# Substitutions in a minibinder against an Mrr-like protein

The target was a bacterial restriction system protein, the Mrr-like N-terminal domain-containing protein.

Target sequence: MIKREELQDWVIAALKESGGSASIAEVARHIWINHENDLLASGELFFTWQYDMRWACTRLRERNIVQAAAESKRGIWTLSRL

Starting binder sequence: QSLTEEEIAQLREFNAKFYEFLVETDQEKGIDPGSPKSRKRMLKKVDELKEEFSGVMKKIKEIEELEKQQ

Folding the sequences together gives this model.
Amino acid sequence: MIKREELQDWVIAALKESGGSASIAEVARHIWINHENDLLASGELFFTWQYDMRWACTRLRERNIVQAAAESKRGIWTLSRL
Amino acid sequence: QSLTEEEIAQLREFNAKFYEFLVETDQEKGIDPGSPKSRKRMLKKVDELKEEFSGVMKKIKEIEELEKQQ
Repeated sequence: MIKREELQDWVIAALKESGGSASIAEVARHIWINHENDLLASGELFFTWQYDMRWACTRLRERNIVQAAAESKRGIWTLSRL
Repeated sequence: QSLTEEEIAQLREFNAKFYEFLVETDQEKGIDPGSPKSRKRMLKKVDELKEEFSGVMKKIKEIEELEKQQ
């Protein structure tokens, strides 16, 4: 069963496959295309996953995996460089 | 205990409507996707769509409950 925490990994994968940066809509499209069957079988997460992926990005920013919003364009998520 | 093709089509319609809402929201100037305002709009849209697709949503809840009991 897919849990909300797996959305962080899916966001990371979407950003990596987009060259390190993508719009929120592009990340959502990548997740849907690659995980449609998992989401269809996920129960409540199917209804909330697009909201929960924004929460996941907040967690990734807290972990310094995704750049802070001030460092990116409006509505763009960007992986941090170490 | 699987979803029928019709139920799957309804869930894909739910997701497509939510995706269109997401695209429109991302294009609005001045809206922070992480803000309480954006979260409220997203949750309101989810509630609207759950009501529109209430029949299939009840089946999803039944499936989730059966998985917890197994």

Every structure and outcome below was computationally predicted rather than measured.

## 1. F14→Y

The F14→Y mutant was predicted to gain affinity over the starting binder. In helix 1, both rings lay against target F46 and F47, but tyrosine also hydrogen-bonded to the F47 backbone. Its hydroxyl probably anchored the ring without sacrificing packing. This mutant became the incumbent, the best design so far and the base for further substitutions.

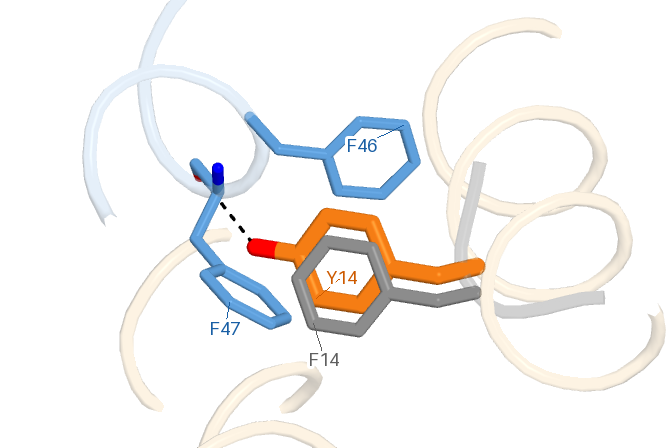
F14→Y beside target F46 and F47, with the old side chain gray, the new one orange and target residues blue. Here and below, any dashes link polar atoms that lie close in one sampled model; only those that persist from model to model count as bonds in the text.

## 2. D26→N

The predicted binding outcome for D26→N was a wash, and the incumbent stayed. In helix 1, binder D26 had hydrogen-bonded to target S23 and the A25 backbone, whereas neutral asparagine only grazed the site. Aspartate's bonds apparently added little net benefit.

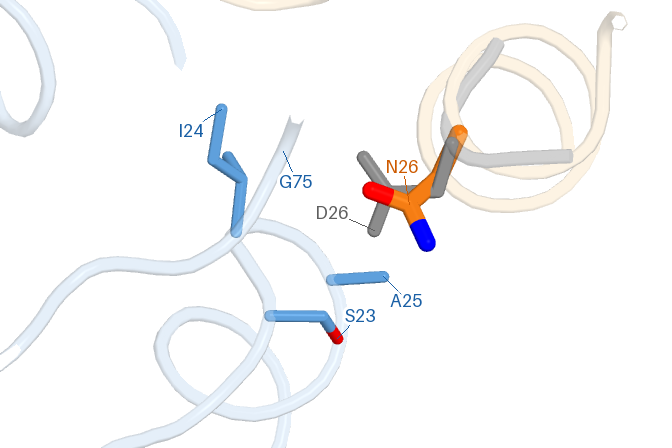
D26→N near target S23, I24, A25 and G75.

## 3. I31→V + V46→Y

Judged against the incumbent, I31→V + V46→Y conferred essentially no change in modelled binding, and neither was kept. Binder loop position 31 only brushed target R74 with either side chain. In helix 2, tyrosine settled against target F47 and T48, which valine had scarcely reached, but binder K50 lost its contact with F47, perhaps offsetting the gain.

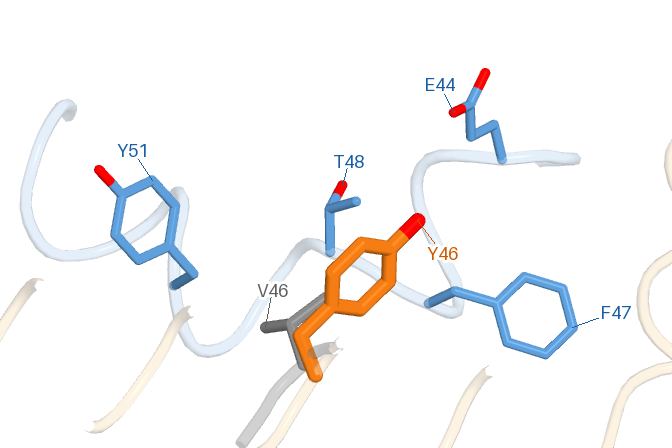
V46→Y near target E44, F47, T48 and Y51.

## 4. D26→E + G34→E

The binder with D26→E + G34→E was predicted to outbind the incumbent by a wide margin. The longer E26 kept aspartate's contacts and added a hydrogen bond to the backbone of target I24. In the loop, where glycine had offered no side chain, E34 rested on target I24, formed a salt bridge with R61 and hydrogen-bonded to W77.

Both carboxylates thus found complementary partners, though their contributions could not be separated. Both were carried forward.

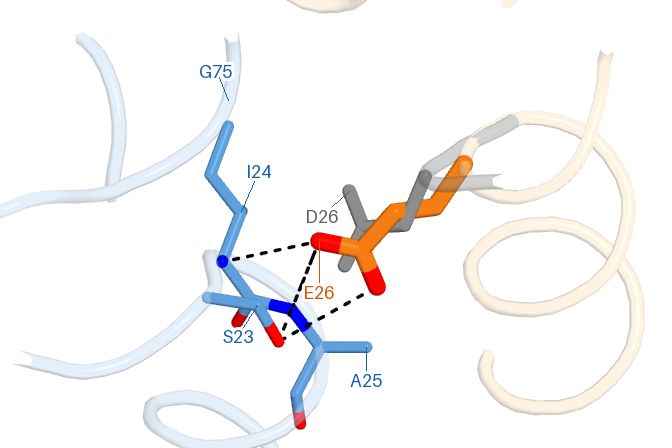
D26→E beside target S23, I24, A25 and G75.

## 5. Y14→W

With Y14→W, the binder was expected to bind less readily, so tyrosine stayed. Tryptophan still covered target F46 and F47 but lost the hydrogen bond to the F47 backbone. A larger ring apparently could not replace a well-placed hydroxyl.

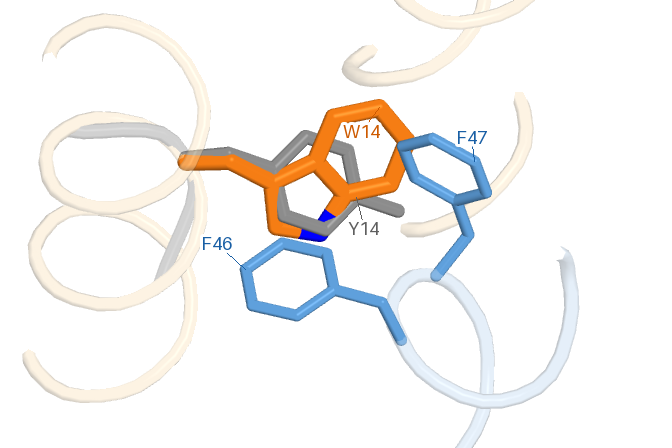
Y14→W beside target F46 and F47.

## 6. F18→T + E26→I

Versus the incumbent, F18→T + E26→I was modelled as the weaker binder and was set aside. In helix 1, threonine still touched target Q50. Isoleucine lay against target I24 and A25, but its hydrocarbon side chain could not make glutamate's hydrogen bonds. That loss was a plausible cause, although threonine may have contributed.

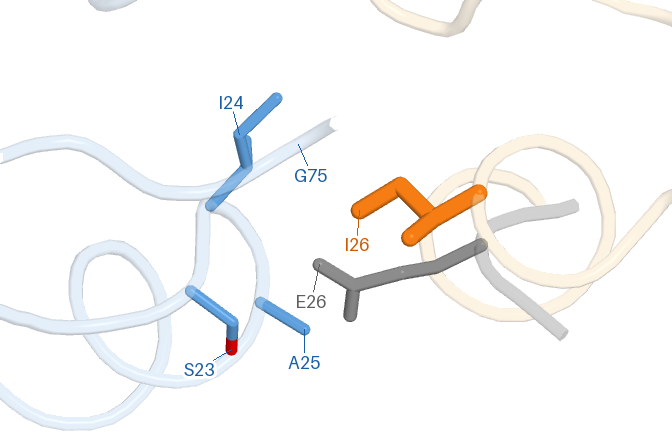
E26→I near target S23, I24, A25 and G75.

## 7. Y14→F

The Y14→F mutant was predicted to lose affinity and was not kept. Removing the hydroxyl removed the bond to the target F47 backbone. The binder also shifted, its L11 leaving target L40 and F47, and its N15 leaving target W32. This reversal supported the idea that the hydroxyl helped position helix 1.

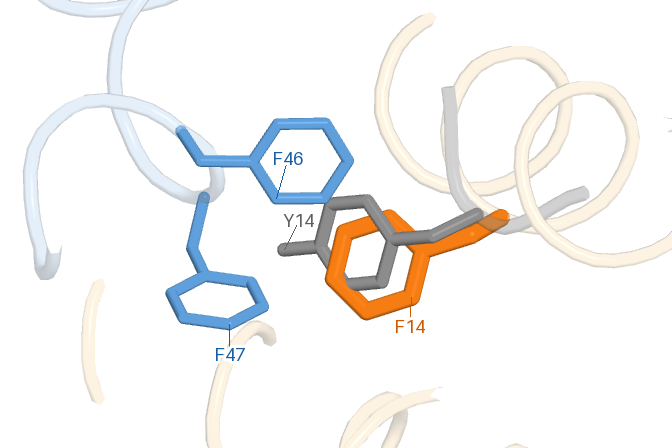
Y14→F beside target F46 and F47.

## 8. L11→V + L22→E

For L11→V + L22→E, the computed binding outcome was a large loss, and the incumbent stood. In helix 1, L11 had nestled among target L40, F46 and F47, while L22 had touched target A25. The mutant could not be placed reliably on the target, so its contacts were unknown. Shortening one leucine and replacing the other with a charge may each have disrupted nonpolar packing.

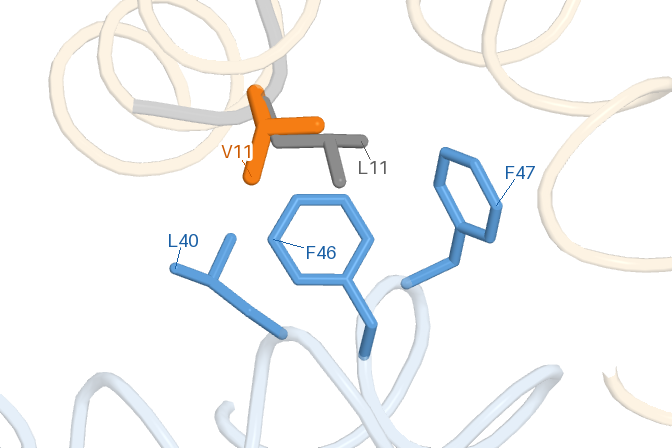
L11→V with target L40, F46 and F47.

## 9. F18→L

Judged against the incumbent, F18→L conferred improved predicted binding and was adopted. Leucine touched target Q50, as phenylalanine had, and the contact changes lay elsewhere. Binder N15 gained a backbone hydrogen bond with Q50, and binder Y19 bonded to the target A25 backbone and met A28, while a few other contacts lapsed. The smaller side chain may have let helix 1 seat more snugly.

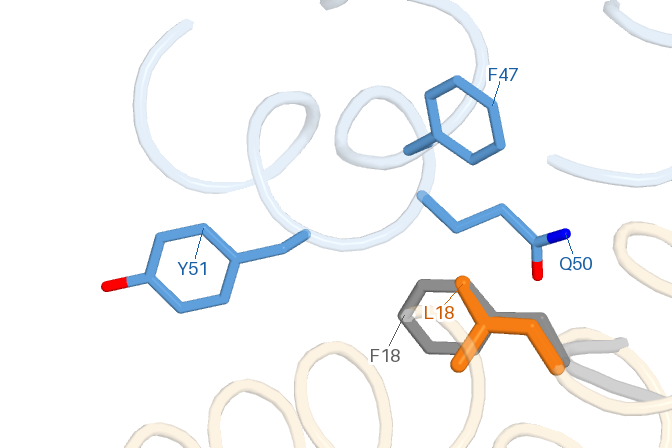
F18→L near target F47, Q50 and Y51.

## 10. R39→N

The binder with R39→N roughly matched the incumbent in predicted affinity and did not replace it. This helix 2 position traded packing against target Y51 for a hydrogen bond to target R54, apparently an even exchange.

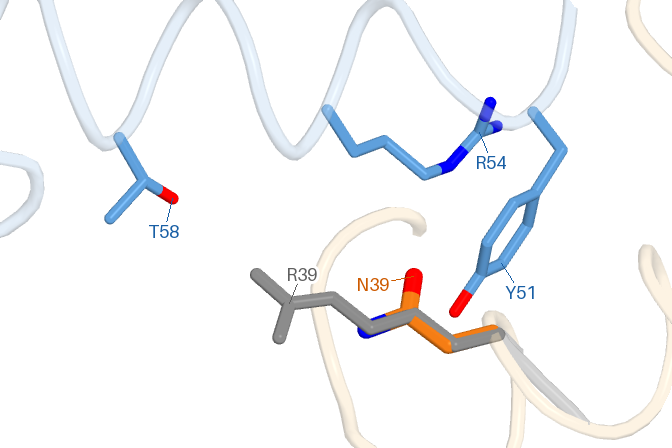
R39→N near target Y51, R54 and T58.

## 11. R12→Q + Y14→F

Carrying R12→Q + Y14→F, the binder was expected to bind far less readily, and the pair was dropped. In helix 1, neutral glutamine gave up arginine's salt bridge with target E36. Phenylalanine again lacked the bond to the target F47 backbone, and the binder shifted. Y14→F alone had cost less, hinting that the salt bridge mattered, though that comparison involved an earlier incumbent.

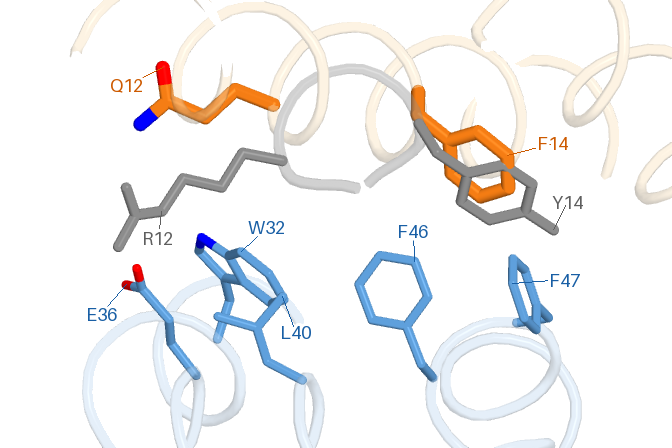
R12→Q + Y14→F near target W32, E36, L40, F46 and F47.

## 12. Y14→L + D32→W

Versus the incumbent, Y14→L + D32→W was predicted to be much the weaker binder and was discarded. Leucine still touched target F47 but lost both F46 and the backbone hydrogen bond. In the loop, D32 had lain against target R74, a suitably opposite charge, whereas tryptophan found no stable partner. Either substitution could have driven the decline.

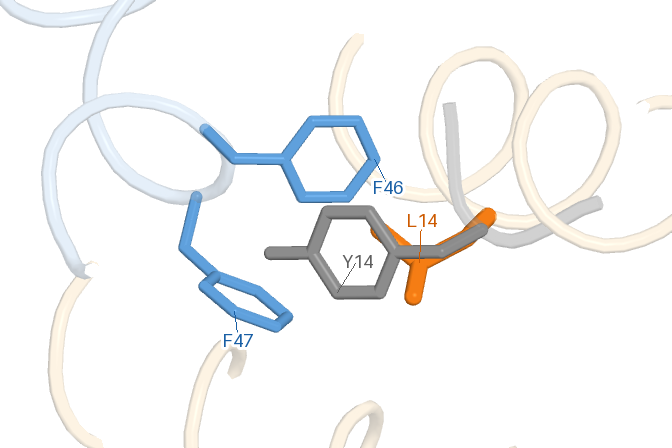
Y14→L beside target F46 and F47.

## 13. L11→M

The L11→M mutant was predicted to keep about the incumbent's affinity, so leucine stayed. Methionine retained target L40 and F46 but not F47. This nonpolar patch seemed to tolerate another hydrophobic side chain of similar size.

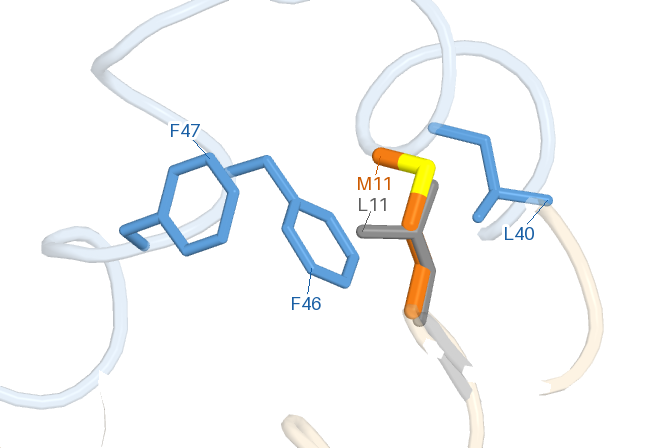
L11→M beside target L40, F46 and F47.

## 14. N15→L + L43→F

The modelled binding outcome for N15→L + L43→F was a heavy loss, leaving the incumbent in place. In helix 1, leucine met target W32, F46 and W49 but forfeited asparagine's side-chain hydrogen bonds to W49 and Q50. In helix 2, phenylalanine lost the contact that L43 had made with target Y51. Position 15 may have needed polarity despite its aromatic surroundings, but the pairing left the cause unresolved.

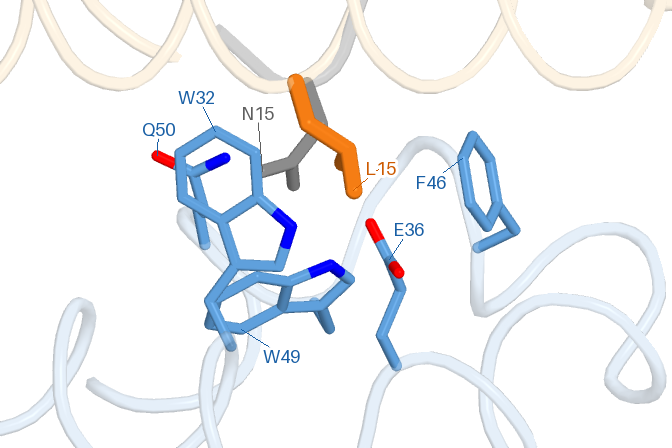
N15→L near target W32, E36, F46, W49 and Q50.

## 15. L22→I

Judged against the incumbent, L22→I conferred sharply diminished predicted binding and was rejected. Leucine had touched target I24 and A25, whereas isoleucine touched A25 and Q50, and binder Y19 lost its bond to the A25 backbone. Branching nearer the backbone may have disturbed the fit, but these modest changes did not fully explain so large an effect.

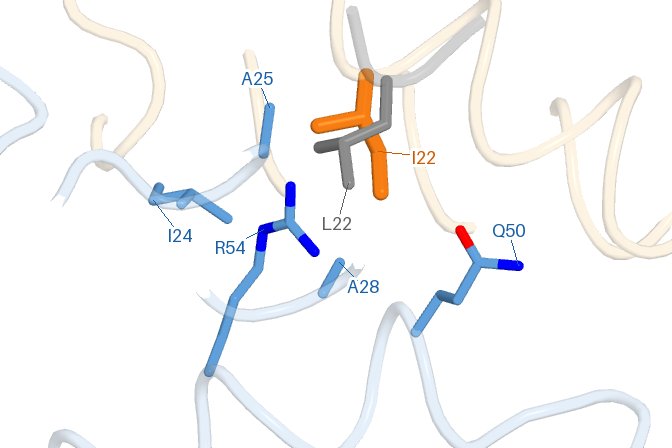
L22→I near target I24, A25, A28, Q50 and R54.

## 16. V46→I + M57→Y

The binder with V46→I + M57→Y was predicted to outbind the incumbent, and both helix 2 substitutions were kept. Valine had only skimmed target F47, while isoleucine reached target Y51. Tyrosine preserved methionine's contact with F47 and added packing and a hydrogen bond to target E44. Either or both could have supplied the gain.

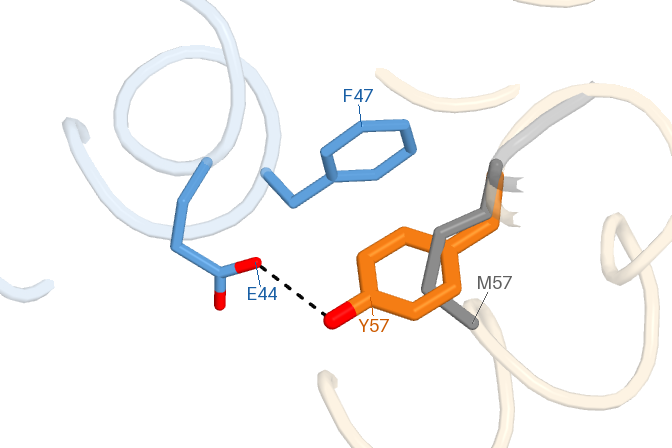
M57→Y beside target E44 and F47.

## The final design and what the target wanted

The best design was mutant 16, which carried F14→Y + F18→L + D26→E + G34→E + V46→I + M57→Y. It was predicted to bind far better than the start, with a confidently modelled interface.

Final binder sequence: QSLTEEEIAQLREYNAKLYEFLVETEQEKGIDPESPKSRKRMLKKIDELKEEFSGVYKKIKEIEELEKQQ

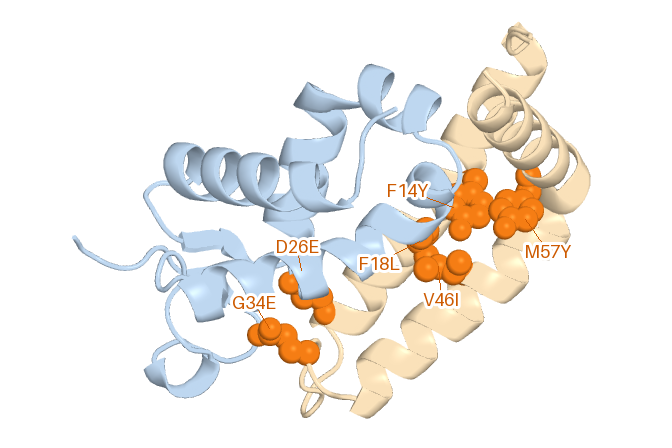
The final complex, with the target pale blue, the binder pale orange and side chains that differ from the start as orange spheres.

The predictions favored nonpolar packing secured by precise hydrogen bonds. On binder helix 1, the clearest preferences were tyrosine at 14, bonding to the target F47 backbone, and leucine at both 18 and 22. Position 11 accepted leucine or methionine against target L40 and F46.

Paired substitutions gave less certain support to arginine at binder position 12 opposite target E36, asparagine at 15 for target W49 and Q50, glutamate at 26 for target S23 to A25, and glutamate at 34 for target R61 and W77. On helix 2, the favored combination set isoleucine at 46 against target Y51 and tyrosine at 57 against target E44 and F47.

The predictions argued against removing the hydroxyl at binder position 14 or placing isoleucine at 22 and, more tentatively, against neutralizing 12 or making 15 or 26 hydrophobic.